Edits to a minibinder against a Sphingomonadaceae DOMON-like domain-containing protein

The target, a DOMON-like domain-containing protein or possibly one domain of it: MAQVLSKSALVPHPASAAAPVRLGTKLSLVGTDVLKAEFVAIGDIGRVLIPAPAIPERRDELWRHTCFELFFREGASGAYHEFNFAPSRHWAAYRFDSYREGMAPSAVTGVDIYLETDPTRFALTAWLDVRPFRGIYGKHVSLTAVIEETDGTKSYWALAHPPGKPDFHDPACFVLELPAAGTA

The starting minibinder, 94 residues long: EELSEEEKKEIEKERKEFMVDLHYIFFLIKRNLRSKDPKKREEAKKIKKEYIKIKQELGKLEKNLTPENKKKLYKMWRDPKMQKLLKKMIKALL

The site lies mostly on the target's β-strands. V30, V34, Y114 and W127 offer a nonpolar and aromatic surface, accompanied by charged residues, many of them acidic. The binder lays helix 1 against these strands, with a small contribution from helix 4. Every structure and outcome described here is computed, and none comes from a measurement.

Each candidate is compared with the template, meaning the best design so far. An edit is carried forward only if it improves on that template.

Candidate 1. F27K puts a lysine in helix 1 where the phenylalanine rests against target V34, V111, D112 and W127. Predicted affinity falls. The binder cannot be placed reliably, but the likely cost is trading a ring for a charge on a largely nonpolar patch.

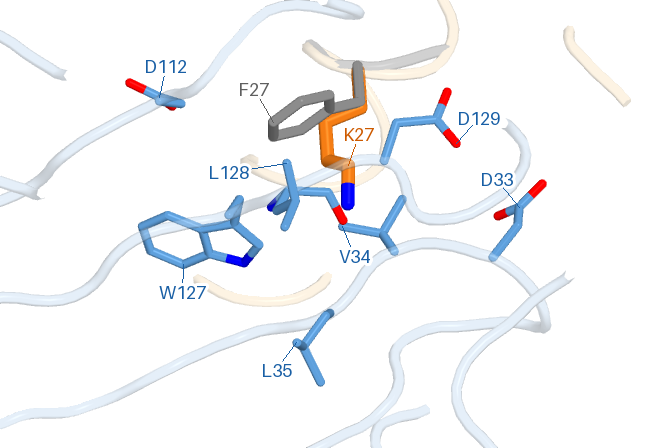
F27K laid onto the template's pose, with the old side chain gray, the new one orange and target residues, including V34, D112 and W127, blue. Each close-up shows one of several predicted models, with close polar atoms joined by dashes; the text follows the consensus of the predictions, so the two can differ.

Candidate 2. Y24W enlarges the helix 1 aromatic that touches target M1, V30 and V34. The calculation disfavors it. No dependable binding mode emerges; perhaps the indole is too bulky for this spot.

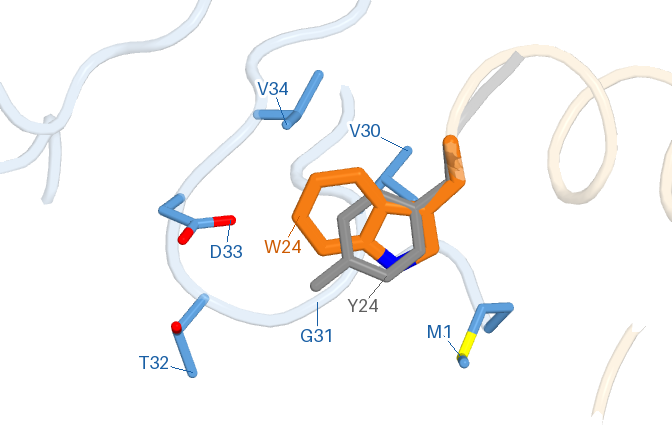
Y24W overlaid on the template's pose, beside target M1, V30 and V34.

Candidate 3. V20W replaces a small helix 1 side chain that leans on target V30. The candidate is expected to be a weaker binder. Its placement is uncertain, so crowding between helix and strands is only a plausible explanation.

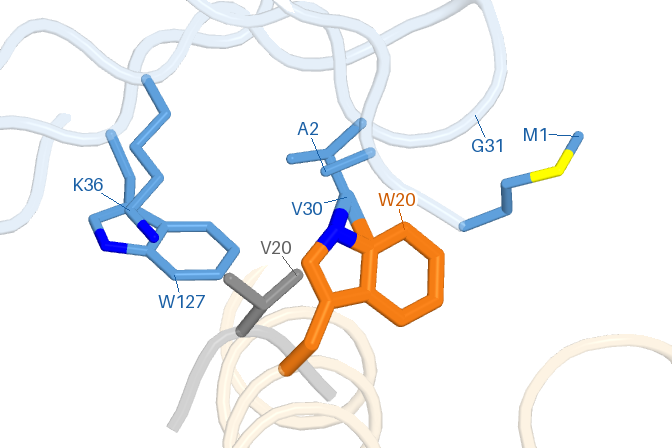
V20W with target V30, K36 and W127.

Candidate 4. K30H changes a helix 1 lysine that only grazes target V111. The predicted effect is negative. The model settles on no clear arrangement, and so slight an original contact does not explain the loss.

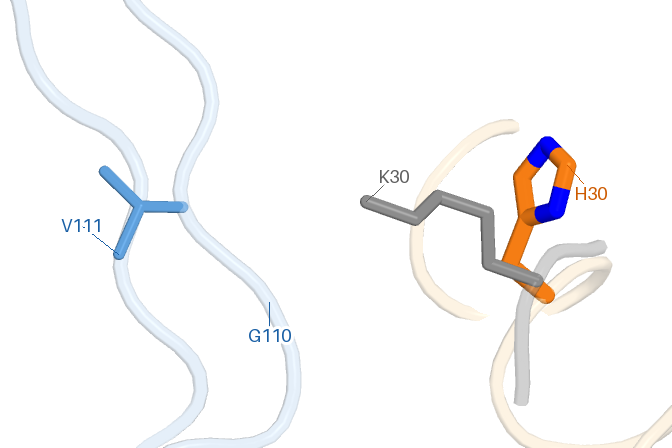
K30H with target G110 and V111.

Candidate 5. R31Q neutralizes a helix 1 arginine that forms salt bridges with target D33 and D129 while lying against the like-charged R131. Predicted affinity drops. There is no trustworthy structure to inspect, but losing the salt bridges probably outweighs any relief from repulsion.

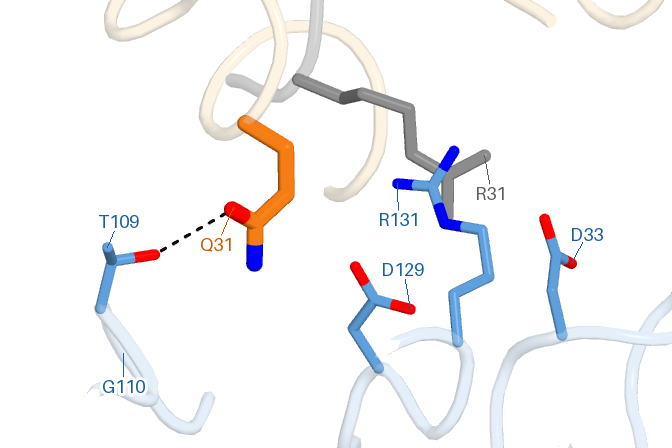
R31Q with target D33, D129 and R131.

Candidate 6. L94Q alters the binder's last residue, which sits in a loop and has no consistent contact with the target. Predicted affinity rises sharply, and this becomes the template. Q94 only brushes target V30 and G31. Elsewhere, binder Y24 exchanges target M1 for W127, binder K30 gains a salt bridge to target D112, and binder H23 loses its hydrogen bond to that aspartate. A polar terminus may let helix 1 seat differently, since the glutamine's own contacts hardly account for so large a gain.

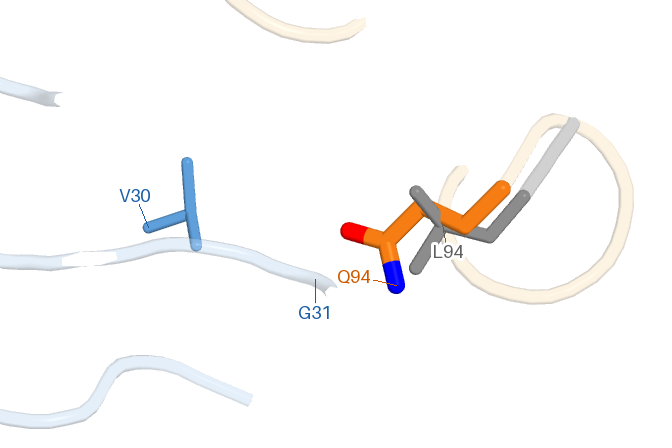
L94Q near target V30 and G31, with the old binder laid onto the new pose.

Candidate 7. R15K keeps the charge of a helix 1 residue that pairs with target E116. The edit is disfavored by the calculation. K15 finds no lasting partner, and the bridge from binder K30 to target D112 also goes. Binder K16, H23 and F27 pick up contacts with target E116, D112 and L128, respectively, apparently without compensating. Lysine probably lacks the reach needed here.

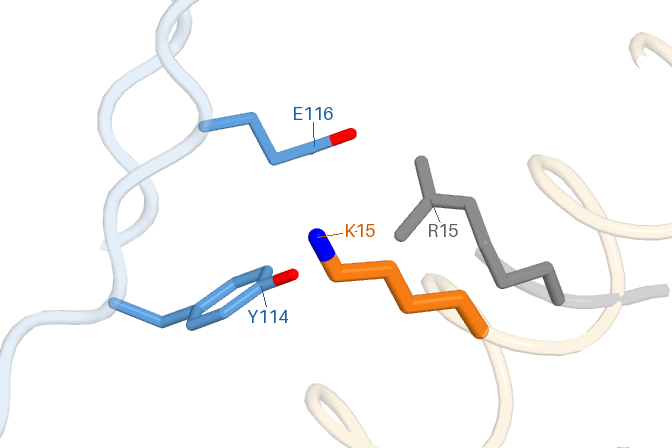
R15K with target Y114 and E116.

Candidate 8. F27K is now made in the template carrying Q94, where the ring lies on target V34, D112, W127 and D129. The result is expected to be a much weaker binder. Its position on the target is unresolved. The nearby aspartates seemingly cannot repay a lysine for the lost aromatic packing.

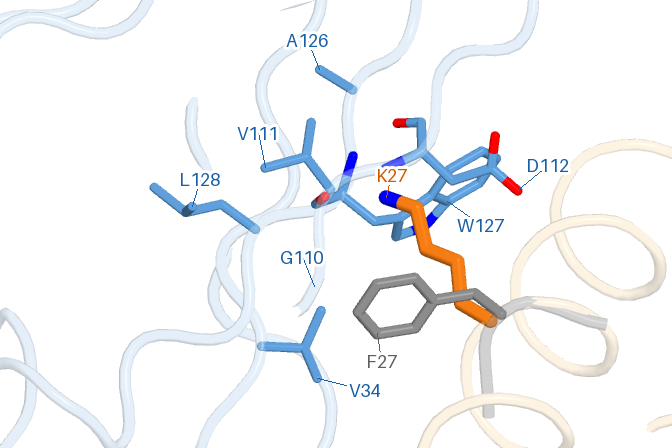
F27K superimposed on the template's pose, with target V34, D112 and W127.

Candidate 9. H23D puts an acid in helix 1 where the imidazole lies against target Y114 and W127. Predicted affinity falls steeply. No reliable complex is obtained. Aspartate presumably gives up the ring contacts and may also be repelled by target D112.

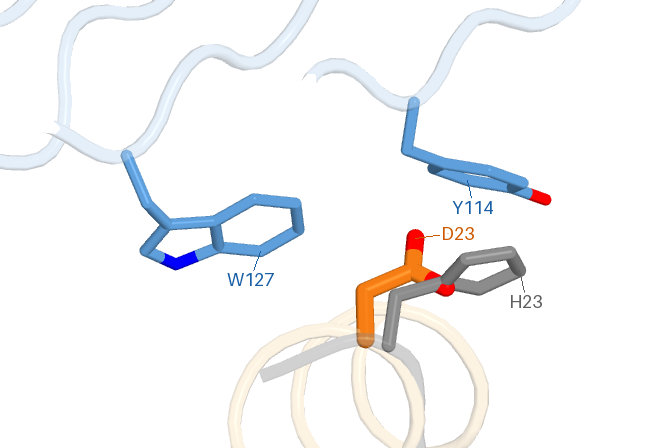
H23D laid onto the template's pose, with target Y114 and W127.

Candidate 10. R31Y substitutes an aromatic for the arginine that bridges to target D33 and D129 and touches R131. The predicted effect is strongly negative. Y31 still contacts these residues and hydrogen-bonds to D33, but it cannot form ion pairs, which is the likely problem. Binder Y24 also leaves target V34, and binder K30 loses its bridge to target D112.

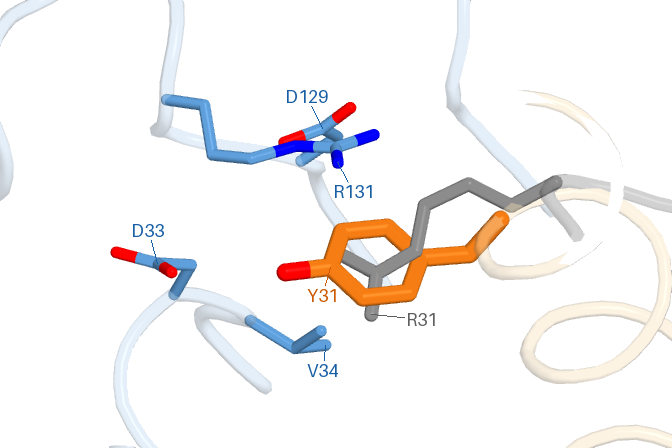
R31Y with target D33, D129 and R131.

Candidate 11. F27A cuts back to a methyl the side chain covering target V34, D112, W127 and D129. The calculation heavily disfavors it. The binder has no well-defined placement. Because no charge is introduced, this suggests that the ring's packing matters in its own right.

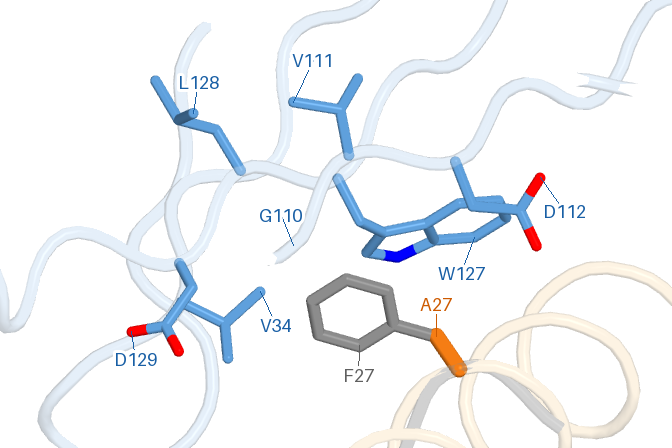
F27A overlaid on the template's pose, with target V34, D112, W127 and D129.

Candidate 12. Y24Q puts a neutral amide in place of the ring that now meets target V30, V34 and W127. This is expected to be a far weaker binder. The geometry is too uncertain to read, but glutamine may surrender the tyrosine's packing without supplying a comparable interaction.

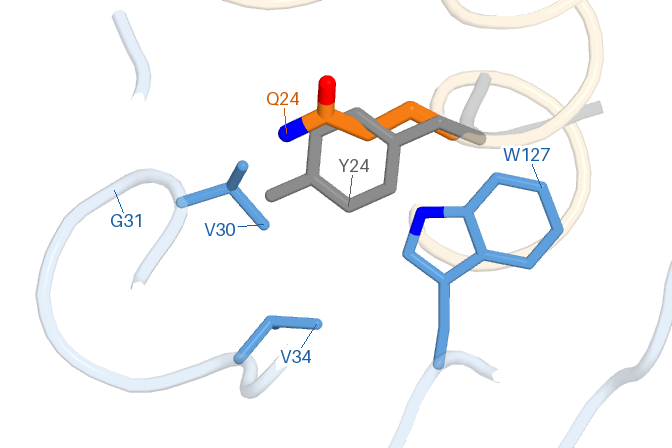
Y24Q superimposed on the template's pose, with target V30, V34 and W127.

Candidate 13. Y24E replaces the same ring, on target V30, V34 and W127, with a carboxylate side chain. Predicted affinity rises, and the edit joins L94Q in the template. E24 stays against V30 and W127, hydrogen-bonds to W127 and forms a salt bridge with target K36. Binder K16 gains a bridge to target D118, binder F27 and Q94 settle against target L128 and V30, respectively, and binder K30 parts from target D112. Glutamine is nearly the same shape, so charge pairing with K36 is the likeliest source of the gain.

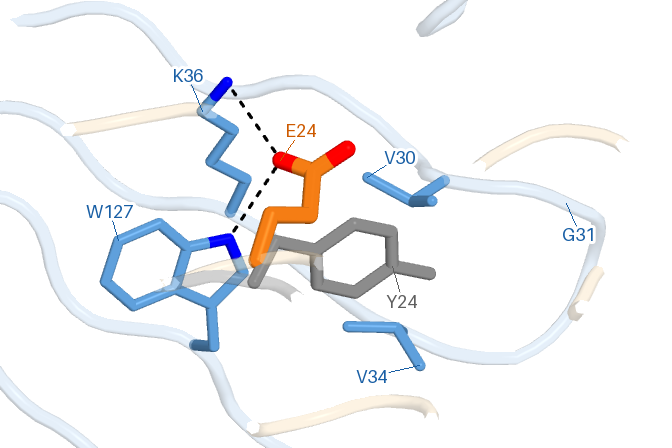
Y24E with target V30, K36 and W127.

Candidate 14. E24M makes a nonpolar residue of the glutamate that engages target V30, K36 and W127. Predicted affinity falls a long way. M24 still lies against V30 and W127, but the salt bridge and hydrogen bond are gone, and binder F27 loses touch with target L128 and D129. A flexible hydrophobic chain appears to be a poor substitute for those polar links.

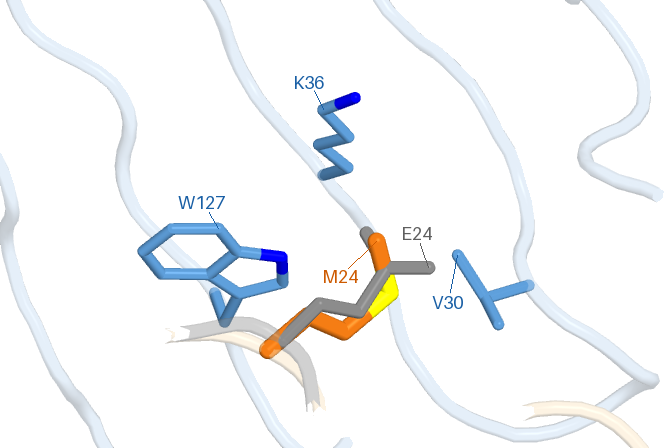
E24M with target V30, K36 and W127.

Candidate 15. K16H changes a helix 1 lysine that touches target E116, pairs with D118 and sits near the positive R121. The calculation favors it, and it is carried into the template. H16 gives up the salt bridge but remains against E116 and hydrogen-bonds to it. That bond, along with less repulsion from R121, may explain the improvement.

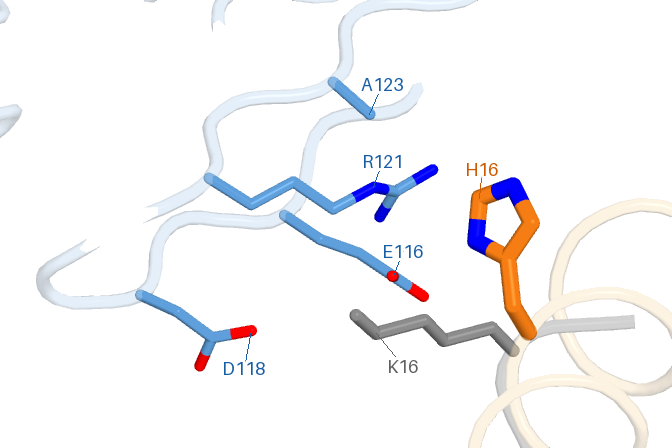
K16H with target E116, D118 and R121.

Candidate 16. R31K preserves the charge of the arginine, which now pairs with target D33 and rests on V34 and R131. The predicted effect is large and negative. No convincing bound arrangement is found. Taken with the glutamine and tyrosine results, this suggests that the position depends on arginine's length and its flat, hydrogen-bonding guanidinium.

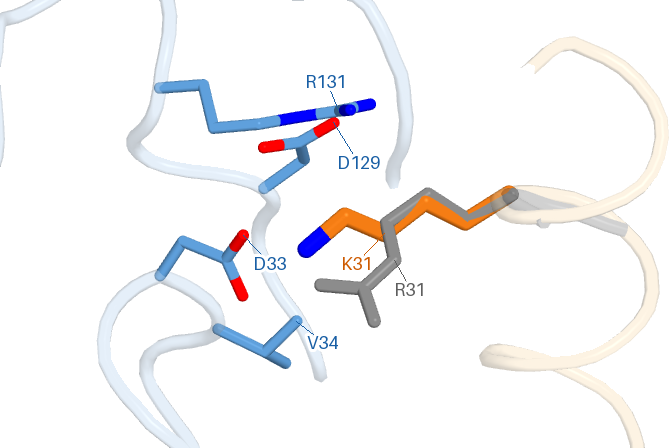
R31K laid onto the template's pose, with target D33, V34, D129 and R131.

Candidate 17. V20I adds a carbon to the valine, which in this template contacts target Y114 and W127. Predicted affinity is essentially unchanged, so valine stays. I20 keeps those contacts and reaches target T125. There seems to be room for a little extra bulk, but no reward for it.

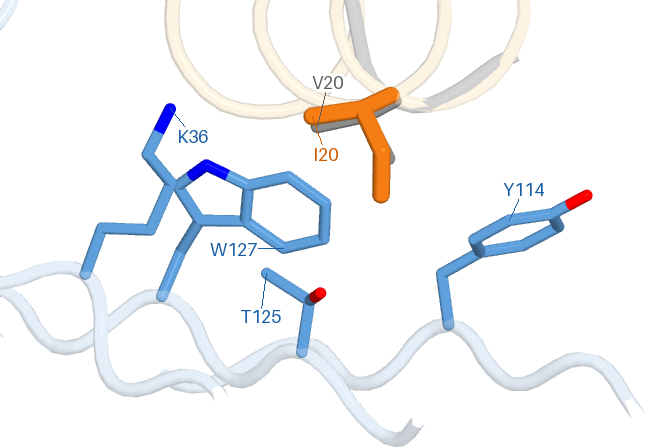
V20I with target Y114, T125 and W127.

The best design overall is K16H/Y24E/L94Q, which is expected to be a much stronger binder than the start and has a confidently modelled interface.

Its sequence: EELSEEEKKEIEKERHEFMVDLHEIFFLIKRNLRSKDPKKREEAKKIKKEYIKIKQELGKLEKNLTPENKKKLYKMWRDPKMQKLLKKMIKALQ

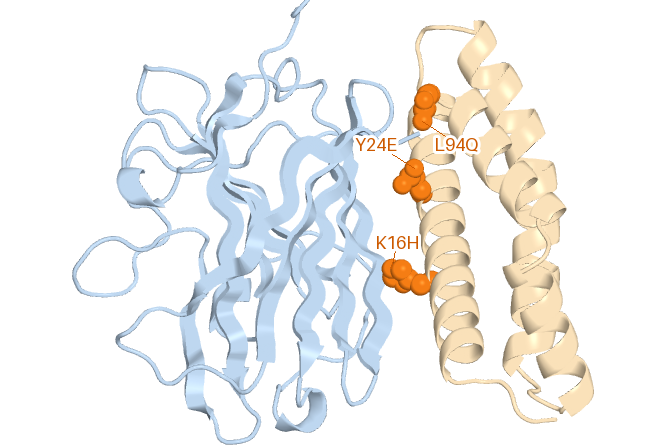
The final complex, with the target pale blue, the binder pale orange and the side chains that differ from the start as orange spheres.

The predictions favor a helix that covers the target's V34, Y114 and W127 surface and pairs with the charges around it. On the binder, that means phenylalanine at 27, histidine at 23 and a modest branched side chain, valine or isoleucine, at 20. Around this core they favor glutamate at 24 for target K36 and W127, arginine at 31 for target D33, and arginine at 15 with histidine at 16 for target E116. Glutamine is much preferred to leucine at binder position 94, although its contacts do not show why.

The changes predicted to weaken binding include removing the binder's ring at 27, placing aspartate at 23, introducing tryptophan at 20 or 24, using glutamine or methionine at 24, and putting histidine at 30. Lysine is also best avoided at 15 and 31, where keeping the positive charge does not preserve the predicted affinity.